The target is an RbsD/FucU family protein from Shinella oryzae.

Target sequence: MLIGIDPILTADLLHALKSMGHNDTIVIADRNFPASSLARRYLPLSGVDAPRVARAILSVMPLDEGPSPASAMTTAAADGRNAVTKELEQVVGQPLSLLTPPDFYAEATKAYMIVQSGEPRFYGNLILRKGVLPPQ

Starting minibinder sequence: QDDLDKELRRLREQKARDMQEFIQLIKSAKNKGKQRKLEIGMYFHLLYFEYEMAELKKKKKKKKKKKKKHKHHHH

Predicted complex (target, then binder):
């Protein structure tokens, strides 16, 4: 364990987050997502839900400051958002871009890593794009 | 019922659009590895859709039972 580091940020996850370059993406996927088949790098975190993983990642990873640094999968609801989508939006703290499931899967194949959470809710999937730290 | 019928129609229309988009993405994929990954995604998305359809149909059956029960108790 590390002081000041969220305990679900495992050594492998911290290594990935540090190794990602500007504009690389990381996917947080629900437990049913075909993560191991699609991922360039696969990491299971089955003990936590997707909003919890998102909170942990965002505690150390800067988001890109360009348009649409965070994307979620559109659901069949009238506004495209299920309860899990709204929870993810609250964690991210800014509006999520909604991708159709086909576009989401296409973007997931490009991600640096897919983290498969224990999230039981369908569509509980998020893409985060790494930014840069501001100059001093 | 009327709201549930709208939800069922919306879900079917969403499936049709998503499947068409998956097919286009698969056709335009530049290599067989990406094609296969997109096909896996399409298959798992169909499973999500079928589960959502089943849940909405359960809700519709529940509402029909409540409507018959309510009508029966009033007369």
């Amino acid at each position: 364990m590390l002081i000041g580091i969220d305990p679900i940020l495992t050594a492998d996850l911290l290594h990935a987050l540090k190794s990602m370059g500007h504009n690389d993406t990381i996917v947080i996927a629900d437990r049913n997502f075909p993560a191991s088949s699609l991922a360039r790098r696969y990491l299971p975190l089955s003990g936590v839900d997707a909003p919890r993983v998102a909170r942990a990642i965002l505690s150390v990873m800067p988001l890109d400051e360009g348009p649409s640094p965070a994307s979620a999968m559109t659901t069949a609801a009238a506004d495209g958002r299920n309860a899990v989508t709204k929870e993810l939006e609250q964690v991210v703290g800014q509006p999520l871009s909604l991708l159709t499931p086909p576009d989401f899967y296409a973007e997931a194949t490009k991600a640096y890593m897919i983290v498969q959470s224990g999230e039981p809710r369908f569509y509980g999937n998020l893409i985060l794009r790494k930014g840069v730290l501001p100059p001093q | 019922q009327d709201d549930l019928d709208k939800e069922l129609r919306r879900l079917r229309e969403q499936k049709a659009r998503d499947m068409q988009e998956f097919i286009q993405l698969i056709k335009s994929a530049k290599n067989k590895g990406k094609q296969r990954k997109l096909e896996i995604g399409m298959y798992f998305h169909l499973l999500y859709f079928e589960y959502e359809m089943a849940e909405l149909k359960k809700k519709k059956k529940k509402k029909k039972k409540k409507k018959k029960k309510h009508k029966h108790h009033h007369h």

Every structure and binding outcome described here came from computational prediction, and none was measured.

Trial 1 made the swaps A16K, D18A and F22L in the binder's first helix. A16 had no regular partner, D18 lay against the target's P101 and P102, and F22 covered those prolines and Y105. The predicted direction for binding was sharply downward. The variant could not be placed reliably on the target, so there were no new contacts to read. Thinning the cover over the prolines may have been costly, but no single swap could be blamed.

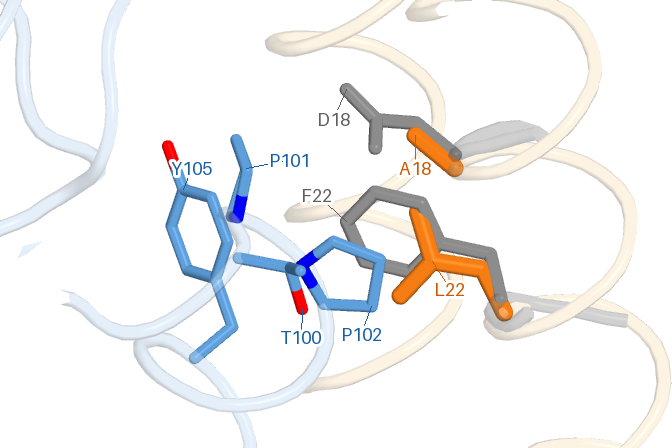
F22L and D18A overlaid on the earlier pose near target P101, P102 and Y105, with old side chains gray, new ones orange and target residues blue. Dashes in these pictures mark polar contacts in a single prediction; some don't hold up in repeat predictions, and the text doesn't count them.

Trial 2 tried K37R in the second helix. The lysine had rested on target L38 and T109 and hydrogen-bonded to the backbone of that leucine. In the prediction, the swap appeared to impair binding. The arginine kept those contacts, reached target S37 and added a bond to the T109 backbone, but its charge came close to the target's R40. Repulsion between the arginines plausibly outweighed the extra contact.

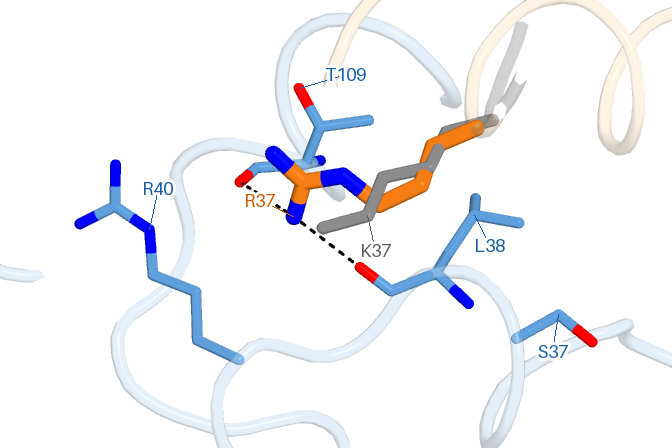
K37R beside target S37, L38, R40 and T109.

Trial 3 combined E21Y, F22V and K37Y. E21 had hydrogen-bonded to target T100 and touched P102, close to the like-charged D103, while F22 lay on the prolines and Y105, and K37 on target L38 and T109. With these swaps in place, predicted binding was far weaker than for the running best, still the starting design. No trustworthy complex emerged. Losing the glutamate's bond and the phenylalanine's broad face together may have loosened the first helix.

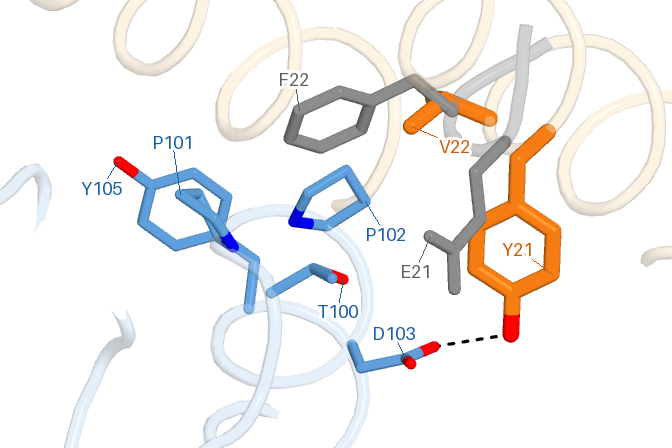
E21Y and F22V with target T100, P101, P102, D103 and Y105.

Trial 4 made the single swap D18S, at the aspartate lying against target P101 and P102. Computed binding moved upward, and this design became the running best. The serine touched only P102, but a turn earlier in the helix the binder's Q14 now lay on target A76 and hydrogen-bonded to the backbone of T74 and A76. My reading is that a smaller, uncharged side chain let the helix settle so that Q14 could reach that loop.

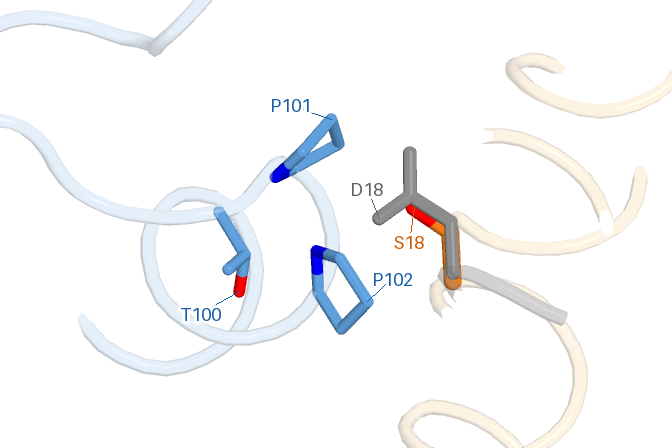
D18S next to target T100, P101 and P102.

Trial 5, with S18 carried forward, introduced Q14N, F49I and Y51M. Q14 had been holding the target's T74 and A76, F49 only grazed Y123, and Y51 leaned on F122. The set appeared to impair modelled binding. N14 still touched A76 but made no backbone bonds, while I49 and M51 kept the same partners as before. Elsewhere, binder R10 left target A78, and binder F44 left N32 and F33. Asparagine is a methylene shorter than glutamine and probably fell short of the backbone, though the other swaps may have contributed.

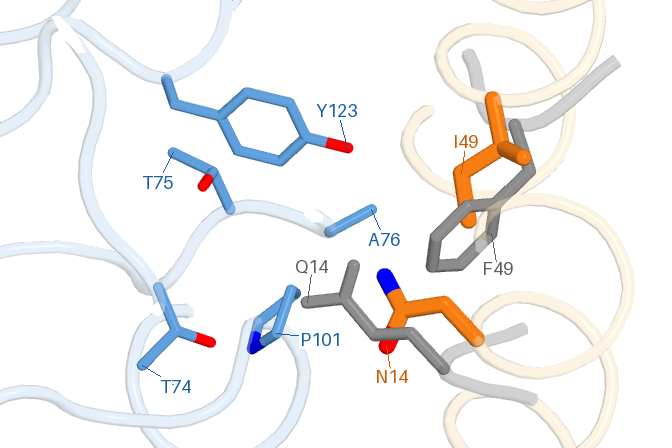
Q14N and F49I with target T74, T75, A76, P101 and Y123.

Trial 6 paired L25F with F44M. L25 had touched target P102, and F44 had nestled among N32, F33, P34 and Y105. With the pair in place, binding was predicted to be far weaker than for the running best. The binder found no dependable position. Either crowding at the proline or loss of the ring at position 44 could have been responsible.

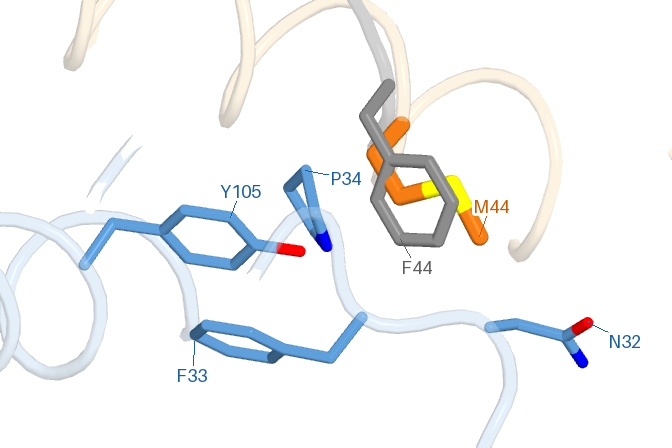
F44M among target N32, F33, P34 and Y105.

Trial 7 took F44M alone, replacing the same ring between target N32, F33, P34 and Y105. The computed effect on binding was steeply downward. The methionine merely brushed Y105, and the neighbouring binder residue H45 lost its contact with target M73 and both its packing and its hydrogen bond with Y105. This swap was therefore enough for a large loss without L25F. The site seems to favor a flat, rigid ring, which may also steady H45, over a flexible greasy chain.

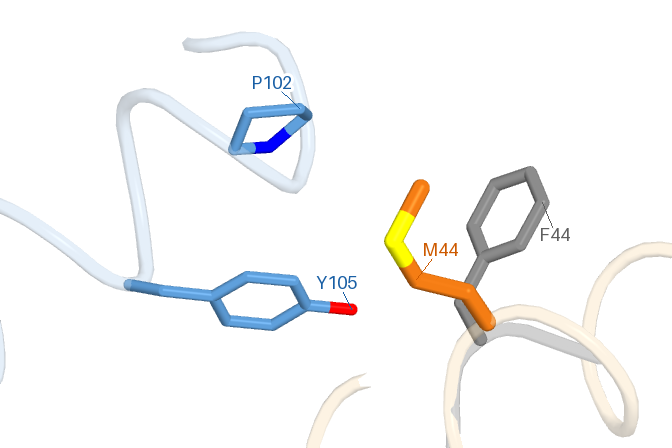
F44M near target P102 and Y105, with the old binder overlaid on the new pose.

Trial 8 made L38Q and Y48L. The binder's L38 had sat on target A106, and Y48 had hydrogen-bonded to D30 while lying against F122. Together they appeared to impair predicted binding severely, and the placement of the binder became uncertain. Leucine cannot donate a hydrogen bond to a carboxylate, and glutamine is a polar partner for an alanine methyl group, so either swap could have hurt.

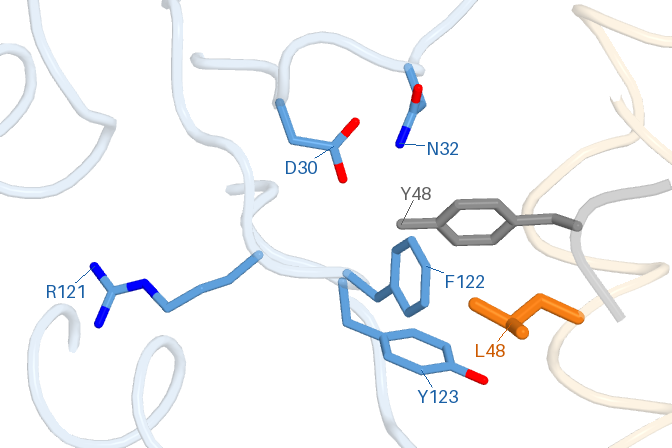
Y48L with target D30, N32, R121, F122 and Y123.

Trial 9 introduced L25E and K37V, where L25 had touched target P102 and K37 had engaged target L38 and T109. With both in place, modelled binding was much weaker than for the running best. E25 stayed on P102 but sat near the acidic D103. V37 touched target L38, Y105 and T109 without the lysine's backbone bond. Despite some added packing on the prolines, Q14 lost its bonds to the target loop and binder L11 left A76. Another carboxylate near D103, alongside binder E21, may have displaced the first helix.

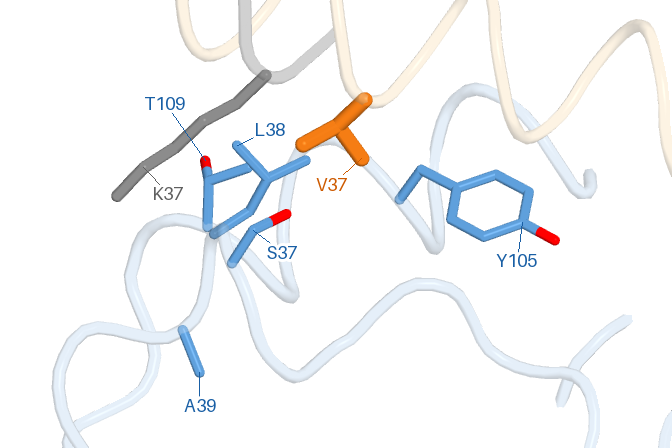
K37V against target S37, L38, A39, Y105 and T109.

Trial 10 combined E21P, F22L and I40F. E21 had bonded to target T100, F22 had covered P102 and Y105, and I40 had rested on the target's S37 and L38. Predicted binding went sharply downward, leaving no credible arrangement to inspect. Proline lacks the backbone NH that a helix needs, which makes it a natural suspect, but F22L had also been part of the large loss in trial 1.

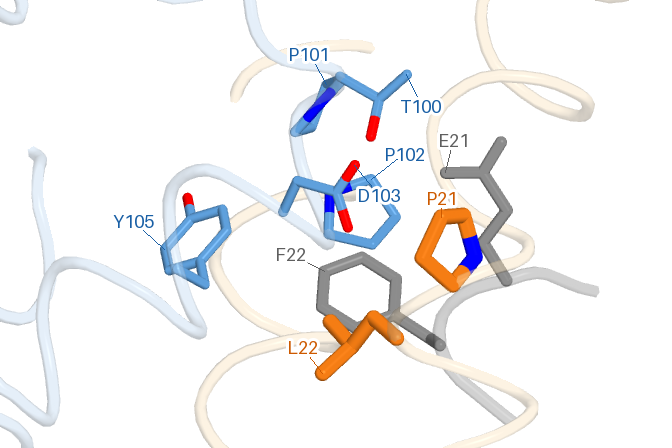
F22L and E21P overlaid on the earlier pose near target T100, P102, D103 and Y105.

Trial 11 made E21A, K34H and K37H. E21 had held target T100, K34 had been near the like-charged K110, and K37 had bonded to the backbone of target L38. The swaps appeared to impair computed binding greatly. A21 kept only P102, H34 touched target L38 and T109, and H37 bonded to the backbone of target P34 and S37. Meanwhile Q14 lost its loop bonds and R10 left A78. The gains around the histidines apparently could not pay for those losses along the first helix.

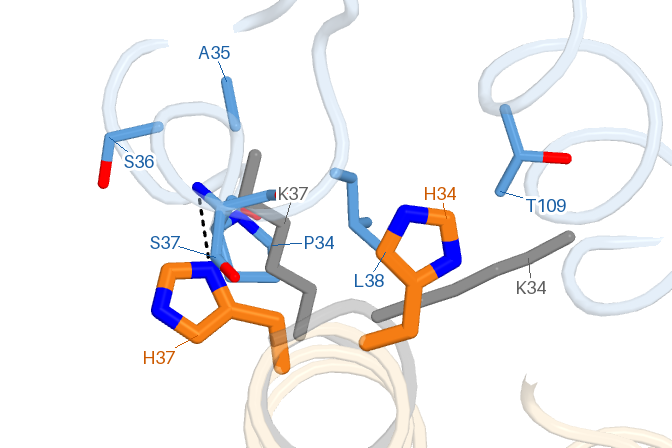
K37H and K34H near target P34, S37, L38 and T109, with the old binder overlaid on the new pose.

Trial 12 brought L38W, F44Q and Y48I into the second helix. Binder L38 had met target A106, F44 had occupied the site by P34 and Y105, and Y48 had engaged D30 and F122. With these in place, expected binding was far weaker than for the running best. The complex was too uncertain to interpret. Removing the rings at 44 and 48 probably mattered, although the bulky tryptophan could also have interfered.

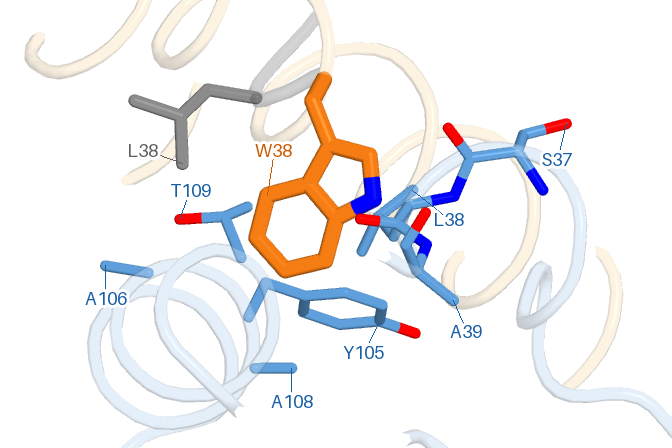
Binder L38W overlaid on the earlier pose near target L38, Y105, A106 and T109.

Trial 13 tried F22Y, K37M and H45N. F22 had lain on target P102 and Y105, and K37 on target L38 and T109. H45 had fitted among M73, P101, Y105 and Y123, hydrogen-bonding to Y105. The modelled direction for binding was steeply downward, and no reliable binding mode was found. Asparagine can imitate some of histidine's hydrogen bonding but may be too small to span that site; its effect was not separated from the others.

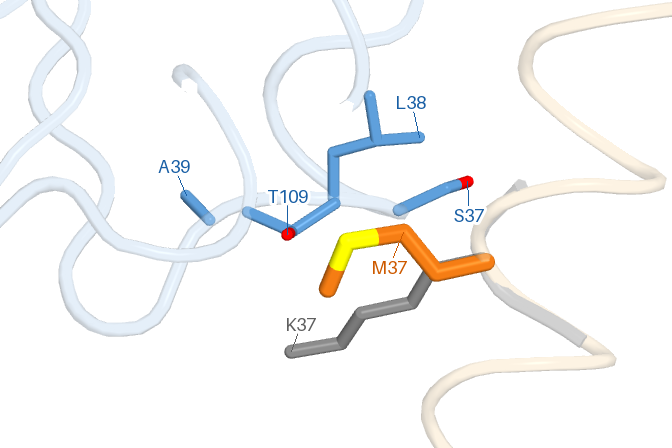
K37M overlaid on the earlier pose beside target S37, L38, A39 and T109.

Trial 14 combined E21Y, L38V and H45W. E21 had bonded to target T100, binder L38 had touched A106, and H45 had bridged M73, P101, Y105 and Y123. The combination appeared to impair predicted binding badly. Y21 found a hydrogen bond to D103, but V38 had no consistent partner, W45 kept only P101, and Q14 came off the target loop. Valine was perhaps too short to reach A106, and tryptophan too large to sit where histidine had.

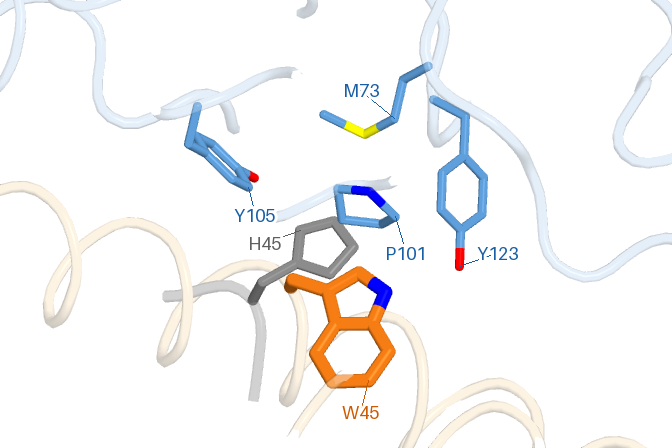
H45W among target M73, P101, Y105 and Y123.

Trial 15 paired K37L with F44H. K37 had engaged target L38 and T109, and F44 had sat among N32, F33, P34 and Y105. With the pair in place, predicted binding was stronger than for the running best, and both swaps were carried forward. L37 touched only T109. H44 kept N32, P34 and Y105 and added a hydrogen bond to the N32 backbone. Binder H45 gained a bond to target Y123, Y48 gained one to N32, and K34 was no longer close to K110. Unlike methionine or glutamine, histidine preserves a flat ring, and its nitrogens may suit this partly polar site. Removing the charge at 37 may have helped too, so the credit stays with the pair.

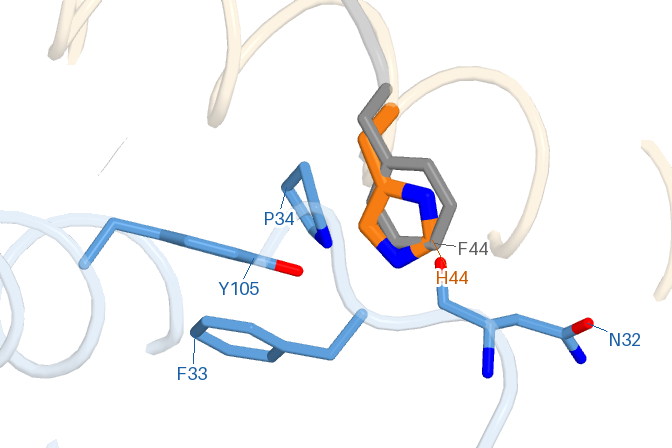
F44H among target N32, F33, P34 and Y105.

Trial 16 introduced K34Y, G41A and F49Y. In the new running best, K34 hydrogen-bonded to target T109, G41 hardly reached target L38 and Y105, and F49 skimmed P101 and Y123. Computed binding moved upward, making this the running best. Y34 only brushed A106 and T109, and Y49 remained marginal. A41 now packed against Y105, and H44 gained a hydrogen bond to that tyrosine, though Y48 lost some packing on D30. Alanine may have filled a small gap and stiffened the helix, but it was not tested alone, and the contacts say little about what the new tyrosines added.

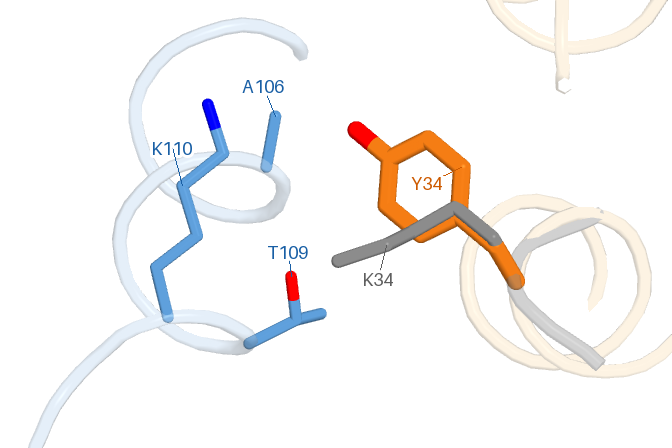
K34Y near target A106, T109 and K110.

Trial 17 made R10M, S18R and F22L. R10 had bonded to the backbone of target A76 and touched A78, S18 had sat against P102, and F22 had covered P102 and Y105. The swaps appeared to impair modelled binding severely, and the binder could no longer be positioned with any certainty. Methionine cannot replace the arginine's hydrogen bond, a long side chain at 18 may crowd the proline, and leucine offers less surface than phenylalanine. Any of these could have contributed.

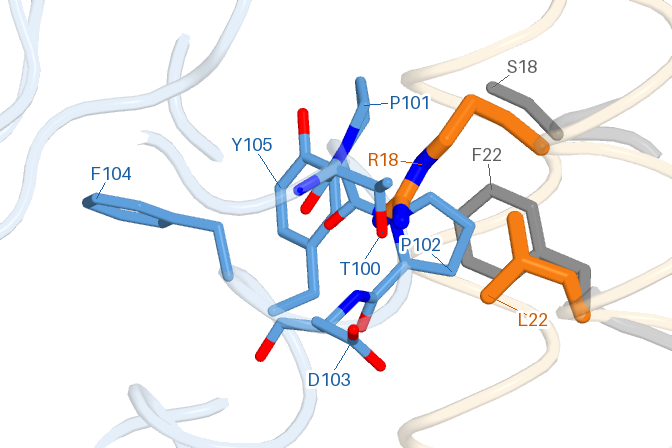
S18R and F22L overlaid on the earlier pose near target P101, P102, D103 and Y105.

The best design overall came from trial 16 and carried D18S, K34Y, K37L, G41A, F44H and F49Y. It was predicted to bind far better than the starting design, with a confidently modelled interface.

Final sequence: QDDLDKELRRLREQKARSMQEFIQLIKSAKNKGYQRLLEIAMYHHLLYYEYEMAELKKKKKKKKKKKKKHKHHHH

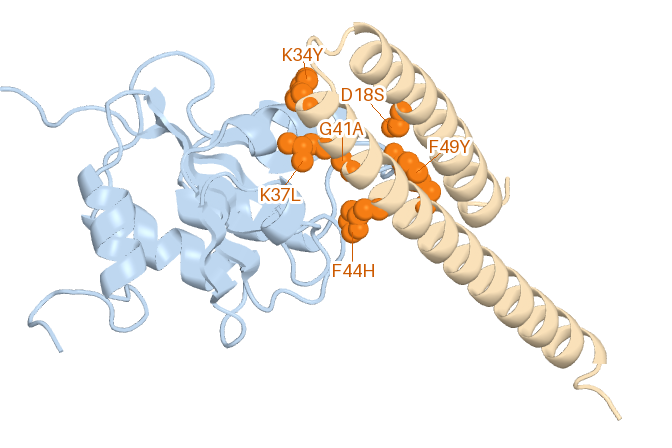
The whole final complex, with the target pale blue, the binder pale orange and the side chains that differ from the start as orange spheres.

The predictions favor a binder whose first helix holds both the target loop from T74 to A78 and the surface around P102. For the loop, that means long hydrogen-bonding side chains, R10 and Q14, that can reach its backbone. Around the proline it means a small serine at 18, hydrophobic cover from F22 and L25, and E21 bonding to target T100. Every variant that changed F22 fared much worse, though always in company with other swaps.

On the second helix, they favor compact rings that can hydrogen-bond at 44 and 45, facing target N32, Y105 and Y123, with a small alanine at 41 against Y105. Binder Y48 supplies a hydroxyl to target D30 and N32, Y51 leans on F122, and E52 bonds to Y123. Aliphatic side chains at binder positions 37, 38 and 40 cover the target's T109, A106, S37 and L38.

The clearest things to avoid, each tested alone, are methionine at 44 and arginine at 37. The combined swaps also warn, less directly, against an acid at 25, proline at 21, bulk at 18, and replacing H45 or Y48. New local contacts were a poor guide by themselves: whenever Q14 lost its bonds to the target loop, predicted binding fell, whatever had been gained elsewhere.